Side-chain swaps in a nanobody designed against a Comamonas DUF4375 protein

The target was a DUF4375 domain-containing protein from Comamonas, possibly a single domain of it: MTAENSLPEDAVSHEELLDLGARLQQALKNRADPQQPVSQAVTDVMLAAFIARNLHQGGFAQLFFNAQGGYLREMADMLQNVNARNTLNLYERAVRVCLADKPGYQSFLASDFVSDSALKNALHEVSLDYFASGLQFELEAAAQLRLVCQQARIWLRQHSCL

The starting binder was a nanobody, numbered here sequentially along its chain: QVQLVESGGGLVQAGGSLRLSCAASGRTKNIALMGWFRQAPGKERESVAAINIKSGITHYADSVKGRFTISRDNSKNTVYLQMNSLKPEDTAVYYCAALRIYNSGGYRFYWYWGQGTQVTVSS

Here is the predicted structure of the unmutated complex.
């Protein structure tokens, strides 16, 4: 009898996701033909690792600051694709916070991140709701994220130099 | 630095009640959340209830809604978990947790944990 038979879900751990994302990034950097298309699974894993790292580090404020205005639609699409509905709802609330005060958002992105701002404080309230709800994106995405990661690992094996 | 001390655990029959307490000391002004997590044998630790310290808004896991109530005593930096209509599946070690947000040296969310208190619900 193995412990796997008693586990409730087949989730990708935070550490596993970040490691795979880093390995994929290195493989993409080392490609001989950078114009060769990458699979959607590779893109989704890299976005998922980006979200997981930034939410863990500093919530939605850290996520949007490090994204620098990029990937807003792509992150929402990935969250929908892996069925992370509760995380997606909070993500879209955080996007609405930024869009409701576009000058504050641009000032925030241009800042040193550490200085106080009304926008950063509003984003922290969304992050507190995420954590207080007991959400962990990787667990919510569970089997679908595991499937996408398996597809990305196949790509990685096919494109590793070693 | 934040220190958390839990009390109030024990053995109770199904249908009974317990009240857990968690006293925070140290740098408590920068705590953004306090809450309760639990871990049953062979299971992952799970969120039970949390309270946003500034707003007072509460959150509950679906498995405990309507039976458990989290509350806060502002003068003592203490949170409580009132657990009613207890079931054998509520048996676990219950951990108090506090979340601080640090702004220096990069943004960090840091959880502080109590040592845990055992709650056992018998049939």
């Amino acid at each position: 009898m193995t412990a796997e038979n008693s586990l409730p879900e087949d989730a990708v751990s935070h550490e596993e996701l970040l490691d795979l994302g880093a390995r994929l990034q290195q493989a993409l950097k080392n490609r001989a033909d950078p114009q060769q298309p990458v699979s959607q699974a590779v893109t989704d894993v890299m976005l998922a690792a980006f979200i997981a790292r930034n939410l863990h580090q500093g919530g939605f404020a850290q996520l949007f600051f490090n994204a620098q205005g990029g990937y807003l639609r792509e992150m929402a699409d990935m969250l929908q694709n892996v069925n992370a509905r509760n995380t997606l709802n909070l993500y879209e609330r955080a996007v609405r916070v930024c869009l409701a005060d576009k000058p504050g958002y641009q000032s925030f992105l241009a800042s040193d991140f550490v200085s106080d701002s009304a926008l950063k404080n509003a984003l922290h309230e969304v992050s507190l709701d995420y954590f207080a709800s007991g959400l962990q994106f990787e667990l919510e995405a569970a089997a679908q994220l595991r499937l996408v990661c398996q597809q990305a690992r196949i790509w990685l094996r096919q494109h590793s130099c070693l | 630095q934040v220190q958390l001390v839990e009390s109030g655990g024990g053995l109770v029959q199904a249908g009974g009640s317990l009240r857990l307490s968690c006293a925070a000391s140290g740098r408590t002004k920068n705590i953004a959340l306090m809450g309760w997590f639990r871990q049953a044998p062979g299971k992952e630790r799970e969120s039970v209830a949390a309270i946003n310290i500034k707003s007072g808004i509460t959150h509950y896991a679906d498995s405990v809604k309507g039976r458990f109530t989290i509350s806060r005593d502002n003068s003592k930096n203490t949170v409580y978990l009132q657990m009613n209509s207890l079931k054998p599946e509520d048996t676990a070690v219950y951990y108090c947790a506090a979340l601080r947000i640090y702004n220096s040296g990069g943004y960090r969310f840091y959880w502080y944990w109590g040592q845990g208190t055992q709650v056992t619900v018998s049939s």

All structures and effects on binding were computed, and none was measured by experiment.

The first mutant combined the binder swaps A32→W in CDR1 and F109→L in CDR3. A32 had rested on the target's L128, while F109 had packed against the target's G58, G59, S127 and F131 and formed a backbone hydrogen bond with Q57. The predicted interaction lost much of its strength against the starting design, and no reliable pose emerged. Tryptophan may have been too bulky for an alanine's place, though the leucine could also have contributed.

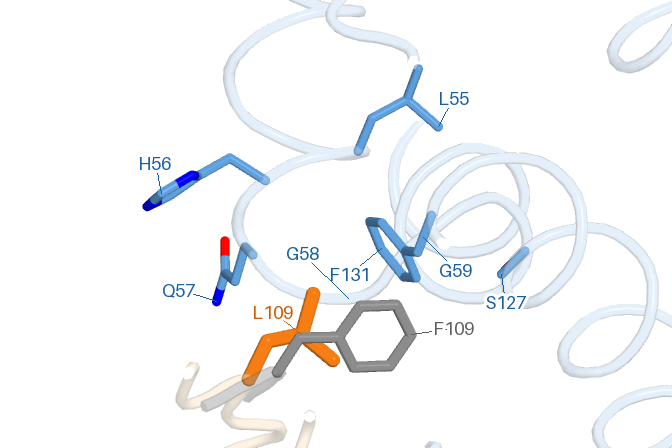
F109→L near the target's Q57, G58, G59 and F131, with the old side chain gray, the new one orange and target residues blue. Dashes in these pictures mark polar contacts in a single prediction; some don't hold up in repeat predictions, and the text doesn't count them.

The next mutant carried H59→E in CDR2 with I101→M and N103→H in CDR3. H59 had lain against the target's D129 and A132, I101 had grazed its H124, and N103 had brushed its V114 and K120. In the model, the set seemed to hurt binding. M101 packed on H124 and H103 found no lasting partner, while E59 put a negative charge beside the target's D129. Repulsion was a plausible cause, although no swap was tested alone.

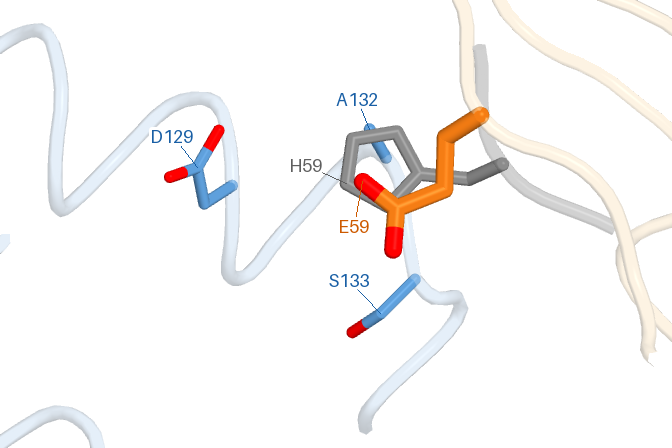
H59→E beside the target's D129, A132 and S133.

L33→M changed a CDR1 leucine that sat on the target's F131 and A132. The swap was expected to lower affinity. Methionine touched the same two residues, so the contacts did not explain the loss. A branched, less flexible leucine may simply have fitted better.

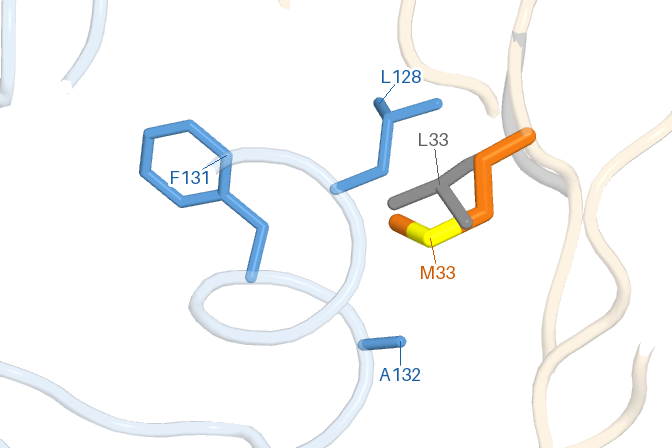
L33→M with the target's L128, F131 and A132.

A32→V, L99→N and R108→G were then made together. A32 had touched the target's L128, and in CDR3, L99 had packed on its F131 and R108 had skimmed its Q57. The prediction was greatly reduced binding, with no trustworthy pose. Asparagine is a poor partner for a phenyl ring and glycine can loosen a loop, but the blame could not be apportioned.

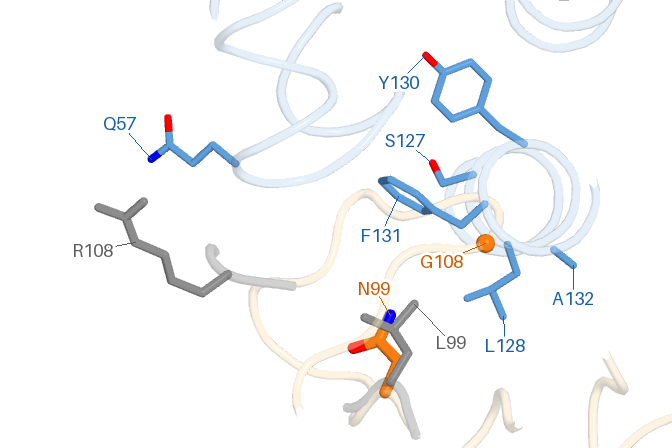
R108→G and L99→N near the target's Q57 and F131, with the mutant laid onto the earlier design's pose.

F109→L was next modeled alone, removing the ring that had covered the target's G58, G59, S127 and F131. It appeared to impair binding. Leucine packed on Q57, G58 and F131 but lost G59, S127 and the backbone hydrogen bond, suggesting that a broad, flat ring suited this surface better. The loss was milder than in the first mutant, which implied that W32 had added damage there.

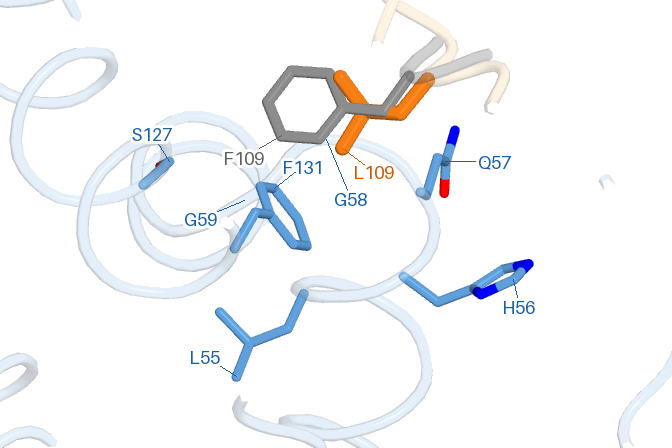
F109→L among the target's Q57, G58, G59, S127 and F131.

L99→T replaced the binder leucine lying against the target's F131. It was likely a severe setback, and the model could not place the binder with confidence. Threonine is shorter and more polar, and probably left the ring poorly covered. The same reasoning could account for the earlier mutant containing N99.

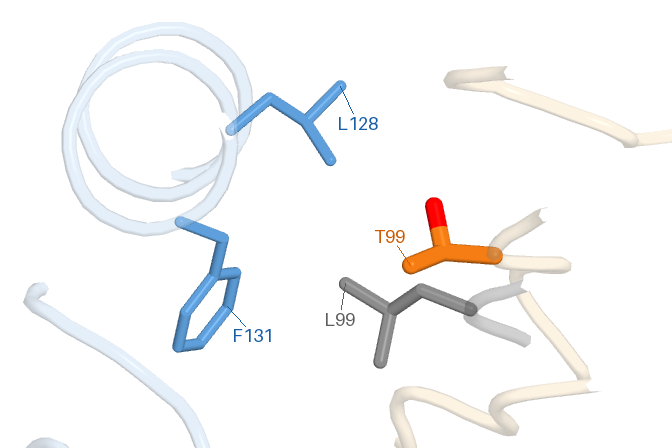
L99→T with the target's L128 and F131.

Y107→L and F109→T exchanged two CDR3 aromatics. Y107 had only brushed the target's Q57, whereas F109 had spanned the surface from Q57 to F131. The computed interaction was far weaker than that of the best design so far, still the starting one, and no dependable pose was found. Since even leucine had fallen short at 109, the smaller threonine was a reasonable suspect, though L107 may have shared responsibility.

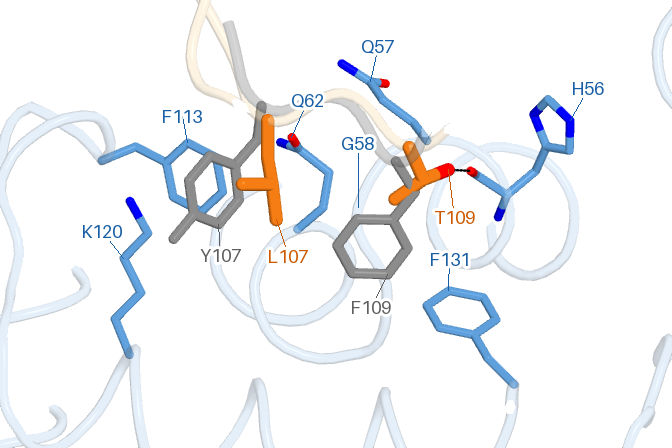
F109→T and Y107→L near the target's Q57, G58, K120 and F131.

F109→Y added a hydroxyl to the ring that packed on the target's G58, G59, S127 and F131. The swap seemed to help predicted binding, and the mutant became the best design so far. Tyrosine stayed on G58, G59 and F131, and also packed on and hydrogen-bonded to the target's H124. Elsewhere, the binder's Y107 gained a hydrogen bond to the target's N121, and its framework F37 reached G134. The gain probably came from adding a polar anchor while preserving aromatic packing.

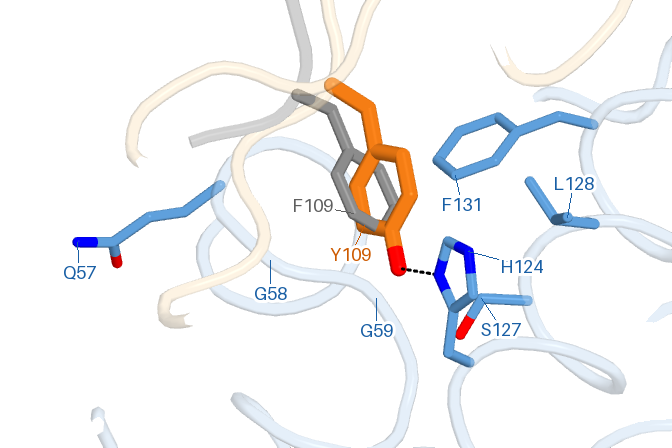
F109→Y with the target's G58, G59, H124 and F131.

With Y109 carried forward, W111→R altered another CDR3 residue that rested on the target's F131. This was expected to lower affinity sharply, and no convincing pose remained. A flexible, charged arginine presumably could not replace the wide indole face against a hydrophobic ring.

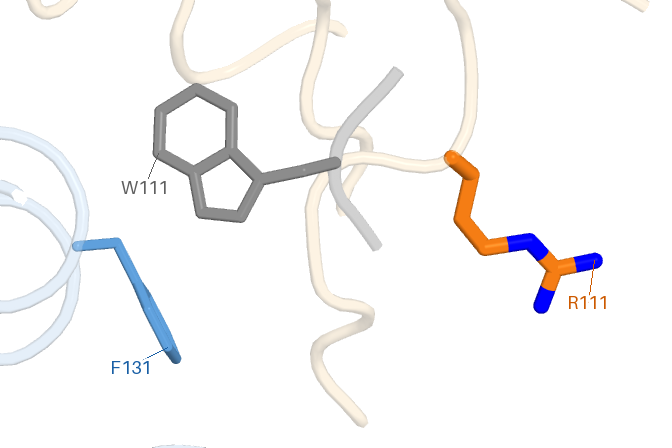
W111→R beside the target's F131.

L33→Y replaced a binder leucine that now touched the target's L128 as well as F131 and A132. The computation called for much weaker binding and gave no settled pose. A rigid ring with a polar tip may have crowded this nonpolar site. Together with the methionine result, this suggested that shape mattered at 33.

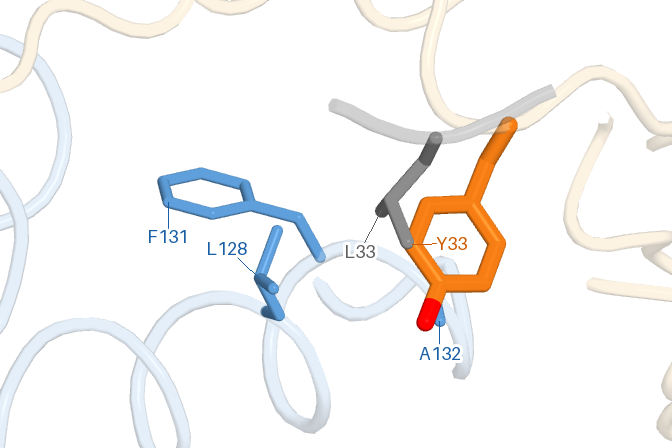
L33→Y near the target's L128, F131 and A132.

N52→I removed a CDR2 asparagine that had hydrogen-bonded to the target's E125. As modeled, it appeared to leave binding about the same, and it was not kept. Isoleucine packed on the target's L128 and A132 instead. The binder's H59 gained contact with S133, while its L33 lost L128 and its F37 lost G134. New packing seemed roughly to offset what was given up.

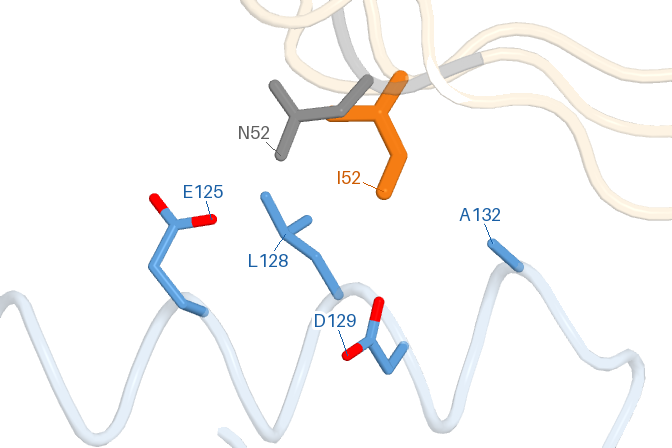
N52→I with the target's E125, L128, D129 and A132.

Another mutant combined A50→K, H59→I and Y107→S. In CDR2, A50 had touched the target's A132, and H59 had packed there while hydrogen-bonding to D129. Y107 had lain on the target's K120 and H124 and bonded to N121. The combination was likely a major setback, yielding no reliable pose. It removed two hydrogen-bonding side chains and put a charge at a nonpolar contact, and any of these could have mattered.

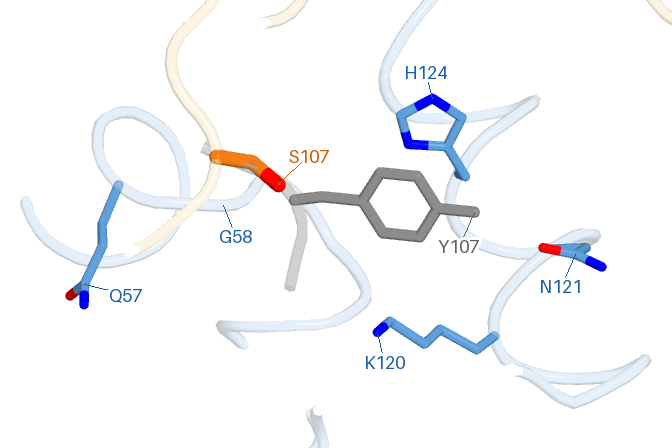
Y107→S near the target's K120, N121 and H124.

N52→Y was then paired with I57→K in CDR2. N52 had bonded to the target's E125, while I57 had made no persistent contact. The predicted interaction gained strength, making this the best design so far. Y52 packed on the target's L128 and A132 and hydrogen-bonded to D129, K57 formed a salt bridge with that same aspartate, and the binder's H59 reached S133. Because isoleucine had made similar packing contacts without benefit, the pairing with D129 was a likely explanation, though neither swap could take sole credit.

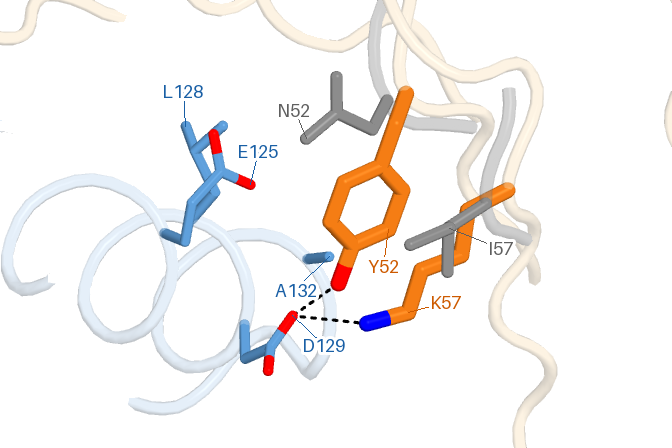
N52→Y and I57→K with the target's E125, L128, D129 and A132.

On that background came A32→V, A50→M and T58→L. The binder's alanines had touched the target's L128 and A132, respectively, and its T58 had no regular partner. The trio seemed to help binding in the model and was carried forward. V32 and M50 kept the alanines' partners, L58 made no steady contact, and the framework's S47 gained packing on the target's S133. Larger nonpolar side chains may have filled spare room, but their separate effects were unknown. Valine at 32 was evidently tolerable here, which shifted suspicion for its earlier appearance toward N99 and G108.

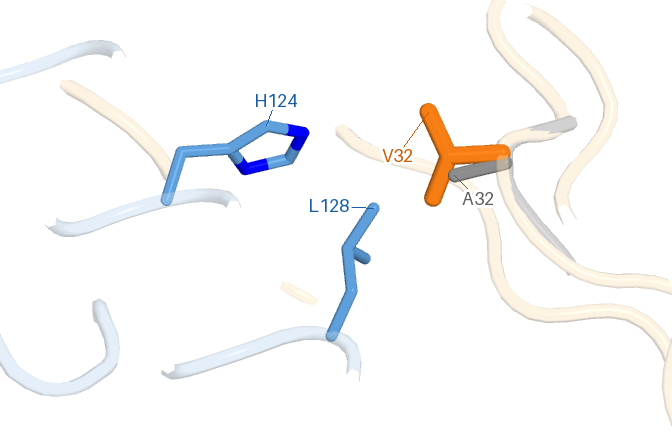
A32→V with the target's H124 and L128.

L33→F and G106→D followed. L33 had packed on the target's L128, F131 and A132, and G106 in CDR3 had grazed its F113 and V114. The pair was expected to lower affinity, and the pose shifted. F33 lay on the target's H124, S127, L128 and F131, while D106 held no contact. The binder's V32 moved from L128 to H124, its S47 moved from S133 to A132, its M50 picked up L128, and its F37 lost G134. The ring may have displaced the binder, consistent with crowding by tyrosine at 33, although D106 could not be excluded.

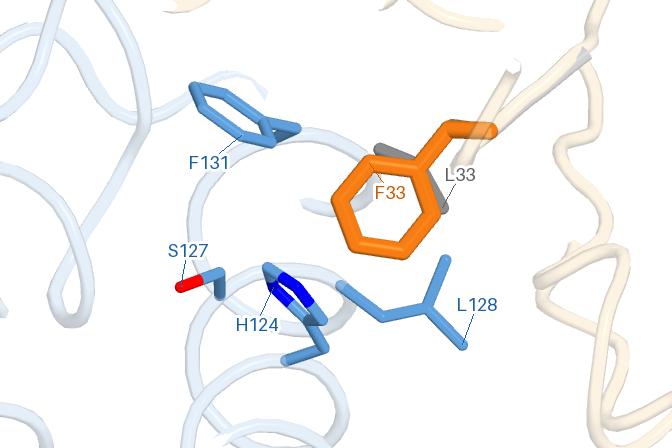
L33→F near the target's H124, S127, L128 and F131, with the old binder laid onto the new pose.

Y52→G deleted the binder side chain that covered the target's L128 and A132 and bonded to D129. Predicted binding was reduced. Glycine made no lasting contact, the binder's H59 lost S133, and its K57 came near the target's like-charged R93. Tyrosine thus appeared to contribute directly, and perhaps also helped position the lysine.

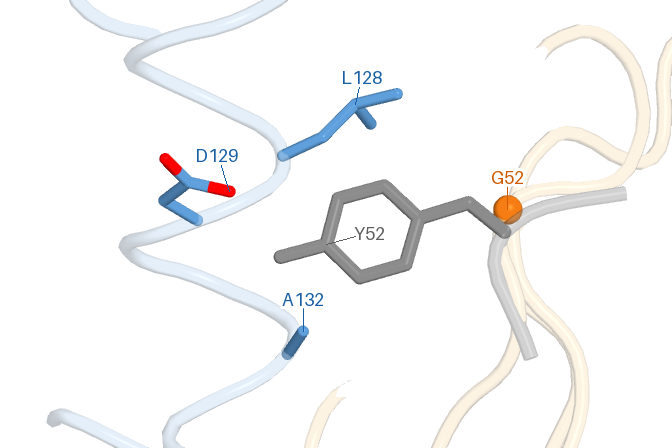
Y52→G with the target's L128, D129 and A132.

G105→F, R108→P and Y109→N were combined in CDR3. G105 had brushed the target's F113 and V114, R108 had packed on its Q57, and Y109 had spanned its G58, G59, H124, S127 and F131. The modeled swaps appeared to impair binding greatly. F105 packed on F113 and V114, and P108 stayed on Q57. N109 retained F131 and the backbone bond to Q57 and added a bond to the target's H56 backbone, but lost tyrosine's other contacts. The binder's Y107 also lost K120, N121 and H124. Removing the ring was a likely cause, and proline may have reshaped the loop.

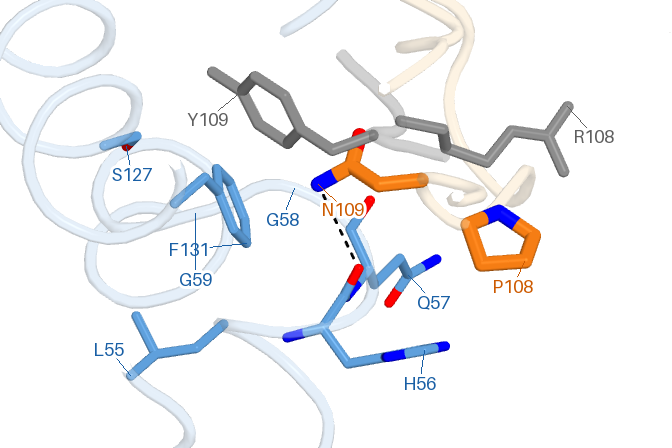
Y109→N and R108→P near the target's H56, Q57, G58 and F131.

The best design overall carried A32→V, A50→M, N52→Y, I57→K, T58→L and F109→Y. It had a confidently modeled interface and was predicted to bind far better than the starting nanobody.

Its sequence was: QVQLVESGGGLVQAGGSLRLSCAASGRTKNIVLMGWFRQAPGKERESVAMIYIKSGKLHYADSVKGRFTISRDNSKNTVYLQMNSLKPEDTAVYYCAALRIYNSGGYRYYWYWGQGTQVTVSS

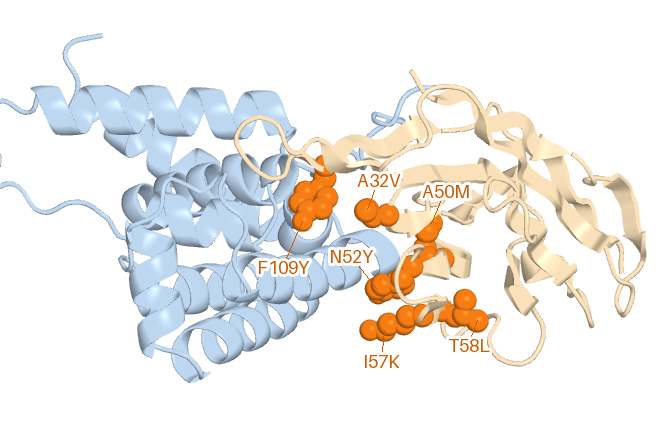
The final complex, with the target pale blue, the binder pale orange and side chains that differ from the start shown as orange spheres.

The predictions favored a close hydrophobic fit around the target's F131, supplied by the binder's L33, L99, Y109 and W111. Position 109 preferred an aromatic ring, best of all a tyrosine able to bond to the target's H124, with the binder's Y107 nearby reaching N121. Along the target's L128 to A132, the favored binder offered nonpolar V32 and M50, a tyrosine at 52 and a lysine at 57 paired with D129. The results argued against replacing leucine at 33, a short polar residue at 99, arginine at 111 and loss of the ring at 52 or 109. Less certainly, because these came with other swaps, they disfavored tryptophan at 32, lysine at 50 and an acidic residue facing the target's D129.